A nanobody against the plasmid stabilization protein ParE

A protein surface that mixes charged and hydrophobic side chains poses a chemical problem: a binder must cover the greasy parts without stranding a charge away from water. The target here, ParE from Hyphomicrobiales, offers such a surface, built mostly from helices with some strand alongside. The structures and outcomes below are all computed, and no affinity measurement supports them.

Target sequence: MRVVFTAAALDDLDRILDHIAENFPTVAEPFRTRLTAVLARIGEWPQSAQHVADDPGVRLAPLIRYPYNVFYRVTADAVEILHIHHVARE

Starting nanobody: QVQLQESGGGLVQAGGSLRLSCAASGSVDGVLRVTWYRQAPGKQREWVATMRRRGSNKYASSVEGRFTLSRDNAKNTVYLQMNSLKPEDTAVYYCNLYGVYGEYWGQGTQVTVSS

A model of the two together, with the target as the first chain:
């Protein structure tokens, strides 16, 4: 199933990738590689991630090695990436 | 999965104009930035201009006021309008796409400005 991005998701990614490049430059390429692996898995297995409790139309896939979650929904034609957020917010 | 084709280069007299095109084929999903670089013989590759999804375009000080980025989303094409060209602008110009799935480079287009 093809993976597409909302404008909000692209804005999140632009900020995250800038933050990593600026503060952790050696992490930028490994992070992007892990992100693309998770996106590929979501595209192959769209129904595998758990639903978000407060919005059952939305699923959450963690990056695991990096402290970010990918929020997505499955439409008839695509996996739509809605947001990428840091797991720890205080 | 993304292929880039630069075009619009050529030979022009000083003071002249050229418009470079960067056309993308394949999926452009996840693209965040389009950047033009240039490289003159014997020199390192130099940043020229960047277009992001949001905000104003950014230009190197050596080209600001003379070069302008624009886009045609229907054609998946970014343009670099180059006015008031100088011999110092002579280089191979490269288009770069950066995004979620990595970086993509075109093969470059030669711009030669004669005095």
């Amino acid at each position: 199933m093809r993976v597409v991005f909302t404008a909000a998701a692209l804005d999140d990614l632009d900020r995250i990738l800038d933050h990593i490049a600026e503060n952790f430059p050696t992490v930028a390429e490994p992070f992007r590689t892990r992100l693309t692996a998770v996106l590929a898995r979501i595209g192959e297995w769209p129904q595998s991630a758990q639903h978000v409790a407060d919005d059952p139309g939305v699923r959450l896939a963690p990056l695991i090695r990096y402290p970010y979650n990918v929020f997505y929904r499955v439409t008839a034609d695509a996996v739509e990436i809605l947001h990428i957020h840091h797991v720890a917010r205080e | 999965q993304v292929q880039l084709q630069e075009s619009g280069g050529g030979l022009v007299q000083a003071g002249g104009s050229l418009r470079l095109s960067c056309a993308a084929s394949g999926s452009v999903d996840g693209v965040l930035r389009v950047t033009w670089y240039r490289q003159a013989p014997g020199k390192q590759r130099e940043w020229v201009a960047t277009m992001r999804r949001r905000g104003s375009n950014k230009y190197a000080s050596s080209v600001e006021g003379r070069f302008t980025l624009s886009r045609d989303n229907a054609k998946n094409t970014v343009y670099l309008q180059m006015n008031s060209l100088k011999p110092e602008d002579t280089a191979v110009y490269y288009c770069n796409l950066y995004g979620v799935y990595g970086e993509y480079w075109g093969q470059g287009t030669q711009v030669t400005v004669s005095s």

Residues are numbered sequentially along each chain, not by an antibody scheme. In the starting model, the binder's R33, R52, R53 and R54 face an acidic stretch of the target formed by D11, D14 and D18. The binder's L32, V100 and Y101 lie against a mostly hydrophobic area that includes the target's F5, L10, L13, L35 and L39. Each mutant is built on the best design so far and compared with it.

1. G99→D, in CDR3, is disfavored by the calculation. The glycine only grazes the target's R32, and the aspartate makes no lasting contact, despite the opposite charge nearby. The binder's R33 gains contacts with the target's D14 and L17, but its R52 loses a salt bridge to D14 and its L32 leaves L10. An acid here may disturb the loop without finding a partner.

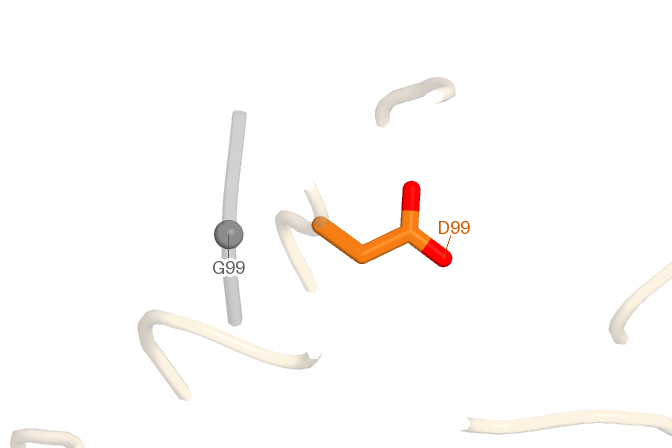
G99→D, with no target residue near enough to draw; in all close-ups the old side chain is gray, the new one orange and target residues blue. These views use one predicted model apiece and draw its polar contacts as dashes; a bond that most other predictions lack is treated as absent in the text.

2. L32→R, in CDR1, is predicted to impair binding severely. The leucine rests against the target's L10, L13 and D14, whereas the arginine mutant has no reliably placed complex. Its contacts cannot be interpreted, but a long, charged side chain plausibly fits badly beside the target's leucines.

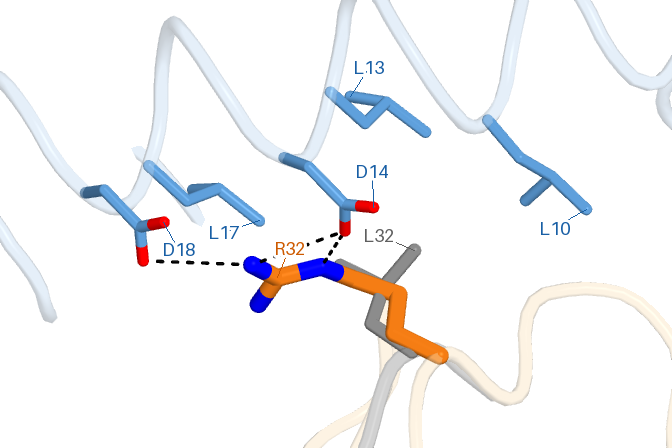
L32→R, with the target's L10, L13, D14, L17 and D18.

3. R53→I, in CDR2, ranks about the same. The arginine lies against the target's L10 and forms a salt bridge with D11, while isoleucine only brushes L10. New contacts elsewhere, including a salt bridge from the binder's D29 to the target's R2, may compensate. The binder's R54 also pairs with D11, which could make R53 dispensable.

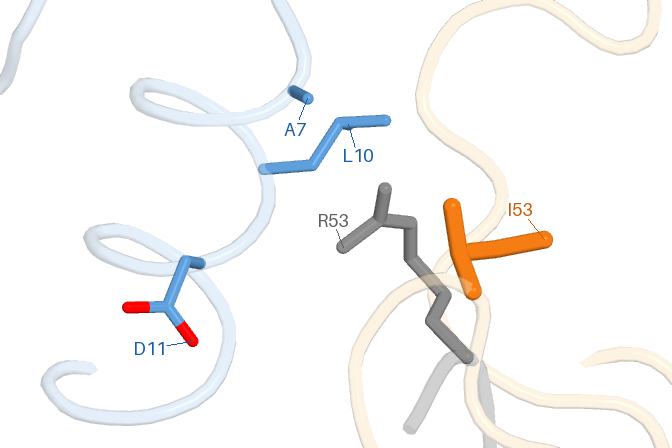
R53→I, with the target's A7, L10 and D11.

4. G102→Y, in CDR3, ranks lower. Glycine and tyrosine alike make only marginal contact with the target's R32, so the ring adds bulk with little return. The binder's G99 gains a backbone hydrogen bond to that arginine, and its V100 leaves the target's L35. The loop may prefer glycine's flexibility.

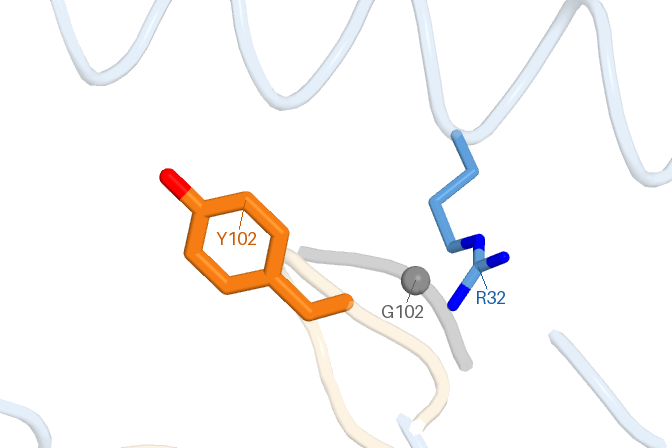
G102→Y, with the target's R32.

5. R53→L, in CDR2, leaves predicted binding essentially unchanged. Leucine keeps the contact with the target's L10 and gives up the salt bridge to D11. Again the charge seems expendable, though a hydrophobic replacement brings no advantage.

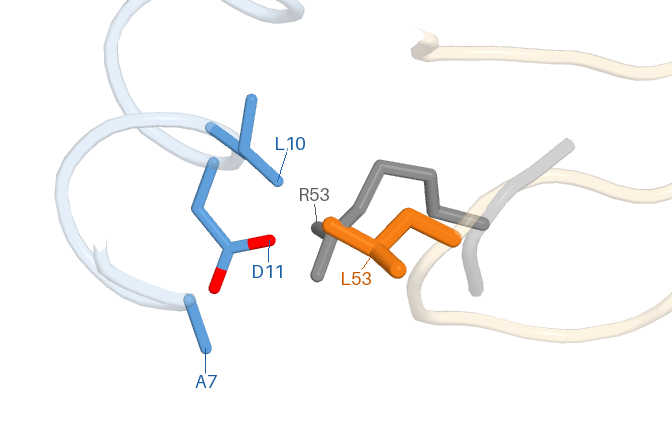
R53→L, with the target's A7, L10 and D11.

6. Y101→W, in CDR3, is neither favored nor disfavored. Tyrosine sits against the target's F5, T36 and L39, and tryptophan keeps these contacts while reaching V3. Next door, the binder's V100 trades contact with L35 for a backbone hydrogen bond to the target's R32. The larger ring fits without evident benefit.

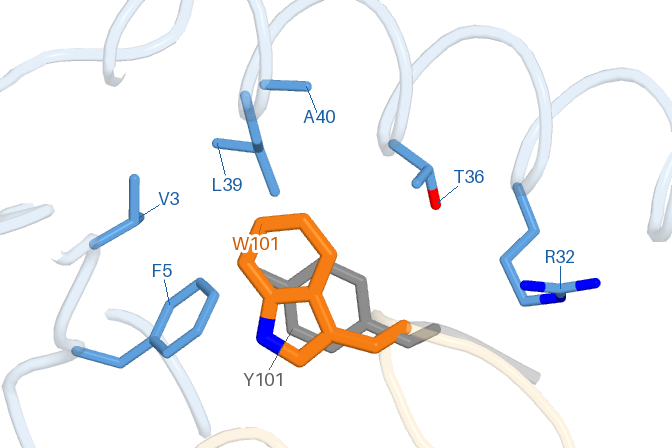
Y101→W, with the target's V3, F5, R32, T36, L39 and A40.

7. L32→G, in CDR1, ranks level with the best design so far. The leucine's contacts with the target's L10, L13 and D14 disappear, and the binder shifts. Its V100 leaves F5 and L35, while its R33 reaches L17 and its framework residue R45 pairs with the target's E29. The new position may offset the lost packing, so removing a side chain can cost less than substituting an ill-suited one.

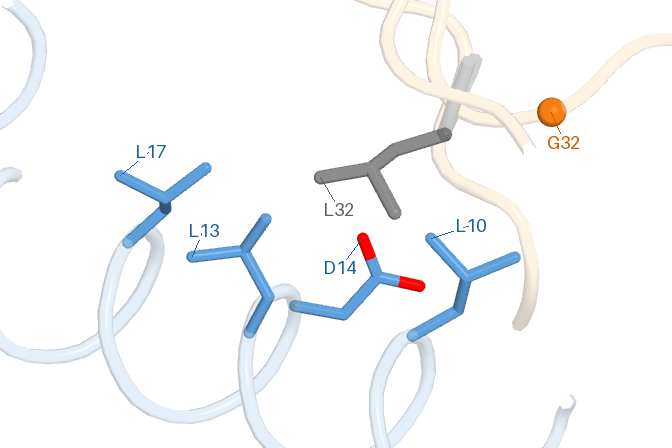
L32→G, with the target's L10, L13, D14 and L17.

8. R53→N, in CDR2, is predicted to improve binding and is carried forward. Asparagine stays against the target's L10 but loses the salt bridge to D11, much as leucine does, so the contacts do not explain the gain. A small, neutral, polar side chain may suit this border between leucine and aspartate. Removing the charge cannot be the whole reason, since isoleucine and leucine remove it too.

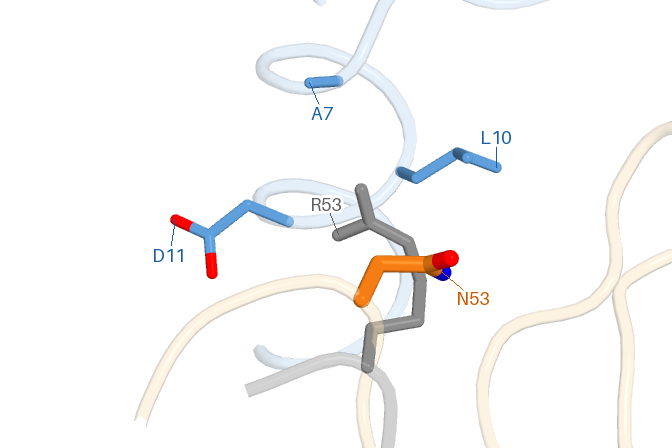
R53→N, with the target's A7, L10 and D11.

9. R33→P, in CDR1, ranks far lower. The arginine forms salt bridges with the target's D14 and D18, whereas proline scarcely reaches D14, and the nanobody adopts a different pose. Proline both removes the charge and constrains the backbone, and this mutant cannot separate those effects.

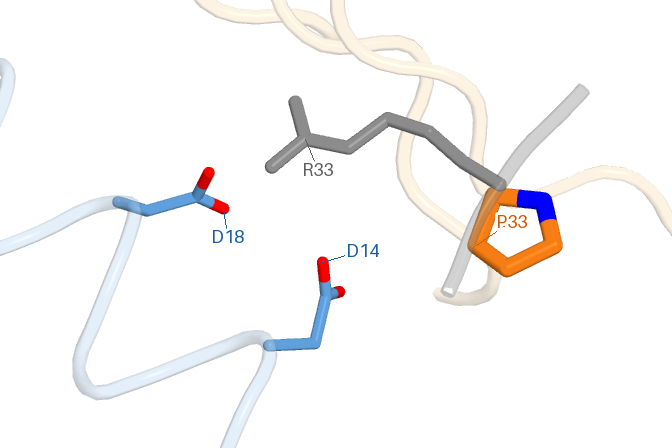
R33→P, with the target's D14 and D18.

10. G102→A, in CDR3, is expected to hurt. Like glycine, alanine hardly meets the target's R32, yet the binder's L32 loses the target's L13 and D14, and its V100 loses L35. With both a methyl group and a ring disfavored, this position probably needs the backbone freedom or compactness of glycine.

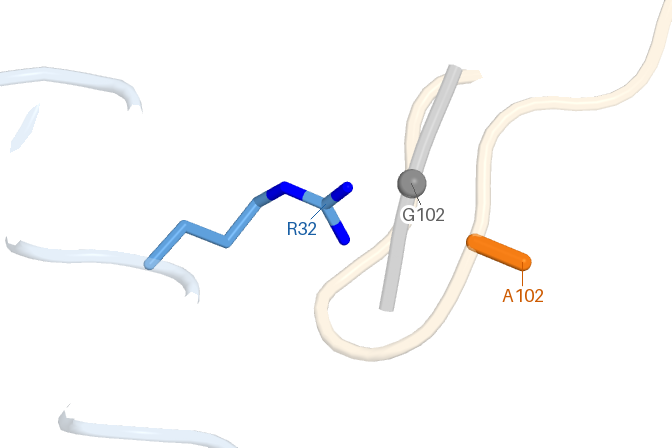
G102→A, with the target's R32.

11. Y101→Q, in CDR3, makes little difference to the ranking. In the best design so far, tyrosine contacts the target's F5 and T36 and makes a backbone hydrogen bond to the target's R32. Glutamine only skims T36. The binder shifts, and its L32 moves from the target's L10 and D14 onto F5, perhaps covering for the missing ring.

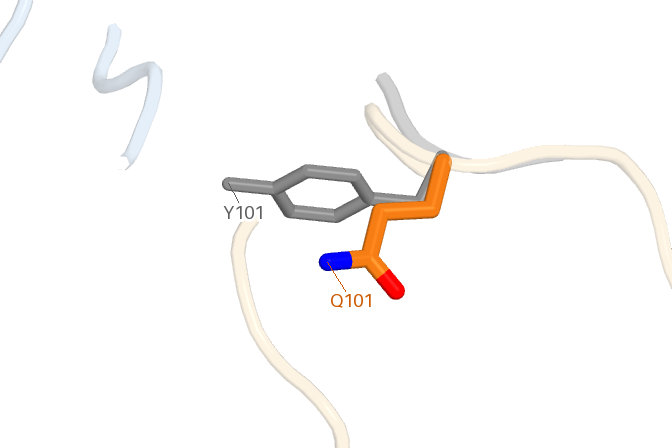
Y101→Q, with the old binder laid onto the new pose and no target residue near enough to draw.

12. V31→I, in CDR1, has no appreciable effect on predicted binding. Both side chains lie at the fringe of the target's L10, so the extra carbon apparently finds little to cover. A new backbone hydrogen bond from the binder's G99 to the target's R32 brings no net gain.

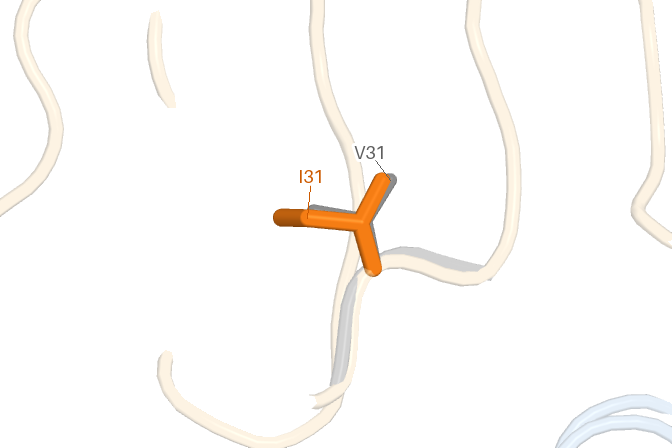
V31→I, with no target residue near enough to draw.

13. R33→Y, in CDR1, is strongly disfavored. Tyrosine lies against the target's D14 and hydrogen-bonds to it, but the salt bridges to D14 and D18 are gone, as is the contact of the binder's L32 with D14. New hydrogen bonds to the target's E29 and T36 do not make up the difference. Together with the proline mutant, this suggests that the positive charge matters at position 33.

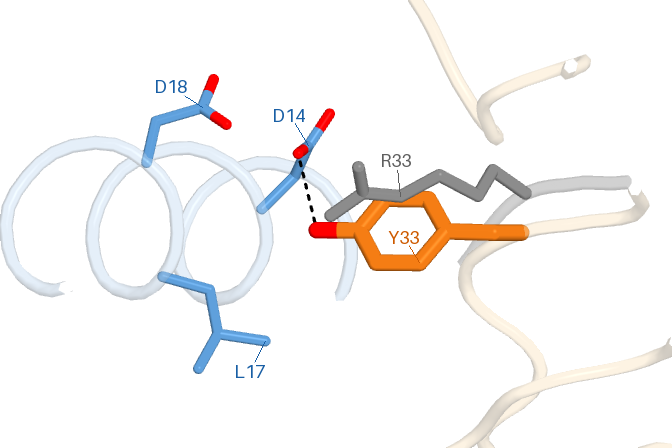
R33→Y, with the target's D14, L17 and D18.

14. G30→V, in CDR1, is predicted to impair binding. Valine settles against the target's F5 and L10, which glycine barely reaches, and the CDR3 backbone gains hydrogen bonds to the target's R32. However, the binder's Y101 loses F5 and its V100 loses L35. The valine may compete for an already covered surface, or strain a loop that suits glycine.

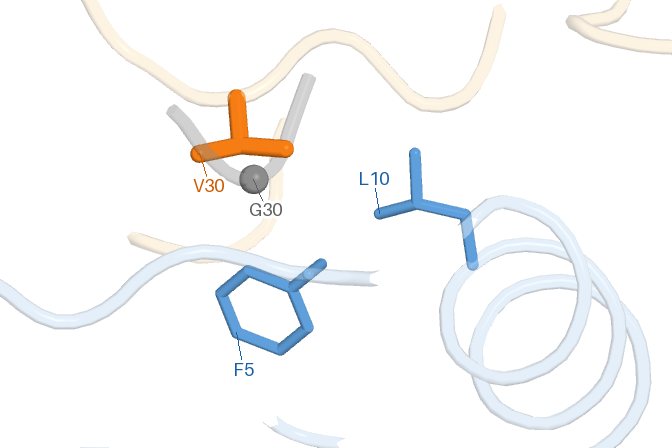
G30→V, with the target's F5 and L10.

15. Y98→R, in CDR3, is favored by the calculation and joins N53 in the best design so far. Tyrosine makes only glancing contact with the target's L17. Arginine lies against L17, forms salt bridges with D14 and D18, and hydrogen-bonds to the D14 backbone. This match of charge and reach probably outweighs the nearby like charge of the target's R32. Elsewhere, the binder's N53 gains a hydrogen bond to D11, and the backbones of G99 and V100 bond to the target's R32. V100 leaves L35 here too, so that loss alone is a poor explanation for earlier setbacks.

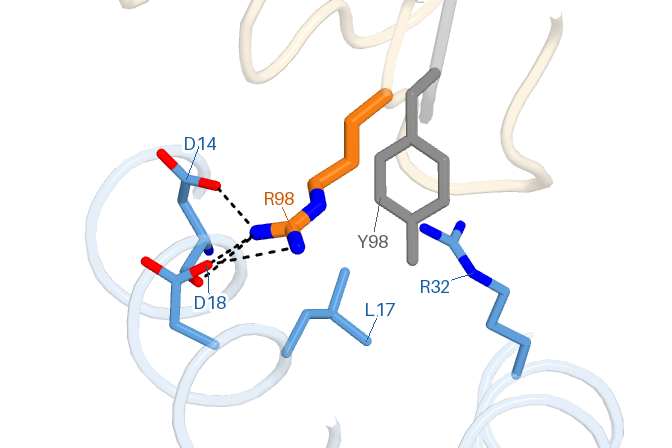
Y98→R, with the target's D14, L17, D18 and R32.

16. L32→Q, in CDR1, ranks lower. Glutamine keeps the contacts with the target's L10, L13 and D14 and even adds a hydrogen bond to the L10 backbone. That bond probably fails to repay the cost of taking an amide out of water beside hydrophobic residues, a reading consistent with arginine faring badly and glycine being tolerated.

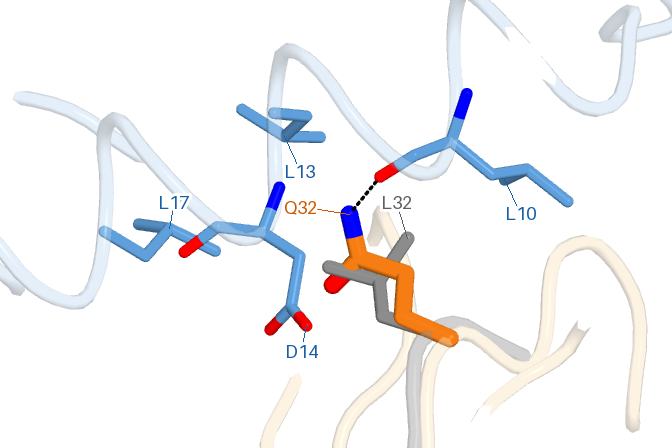
L32→Q, with the target's L10, L13, D14 and L17.

The best design overall carries R53→N and Y98→R. It ranks far higher than the starting nanobody, and its interface is predicted with confidence.

Final nanobody: QVQLQESGGGLVQAGGSLRLSCAASGSVDGVLRVTWYRQAPGKQREWVATMRNRGSNKYASSVEGRFTLSRDNAKNTVYLQMNSLKPEDTAVYYCNLRGVYGEYWGQGTQVTVSS

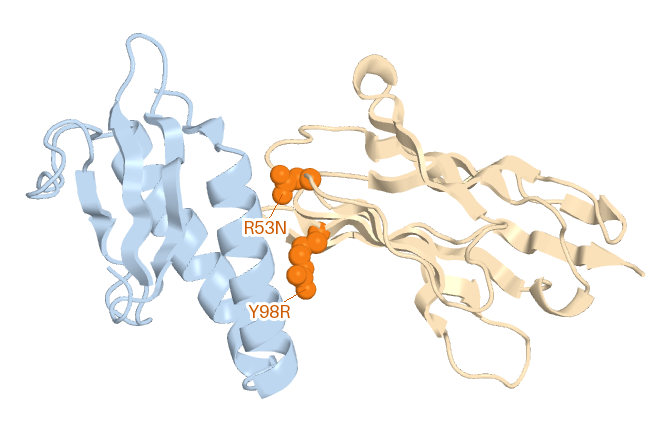
The whole final complex, with the target pale blue, the binder pale orange and the side chains that differ from the start as orange spheres.

Against this target, the predictions favor positive charge directed at D14 and D18, supplied by the binder's R33 and R98, with R52 supporting at D14. Near the target's D11, the binder's R54 provides the salt bridge, and small, polar asparagine does best among the residues tried at position 53. The binder's L32, V100 and Y101 cover the hydrophobic area, although glycine at 32 and tryptophan or glutamine at 101 are tolerated. The calculations argue against losing the arginine at 33, placing a long polar or charged side chain at 32, and replacing the glycines at 30, 99 and 102, at least with the residues tried.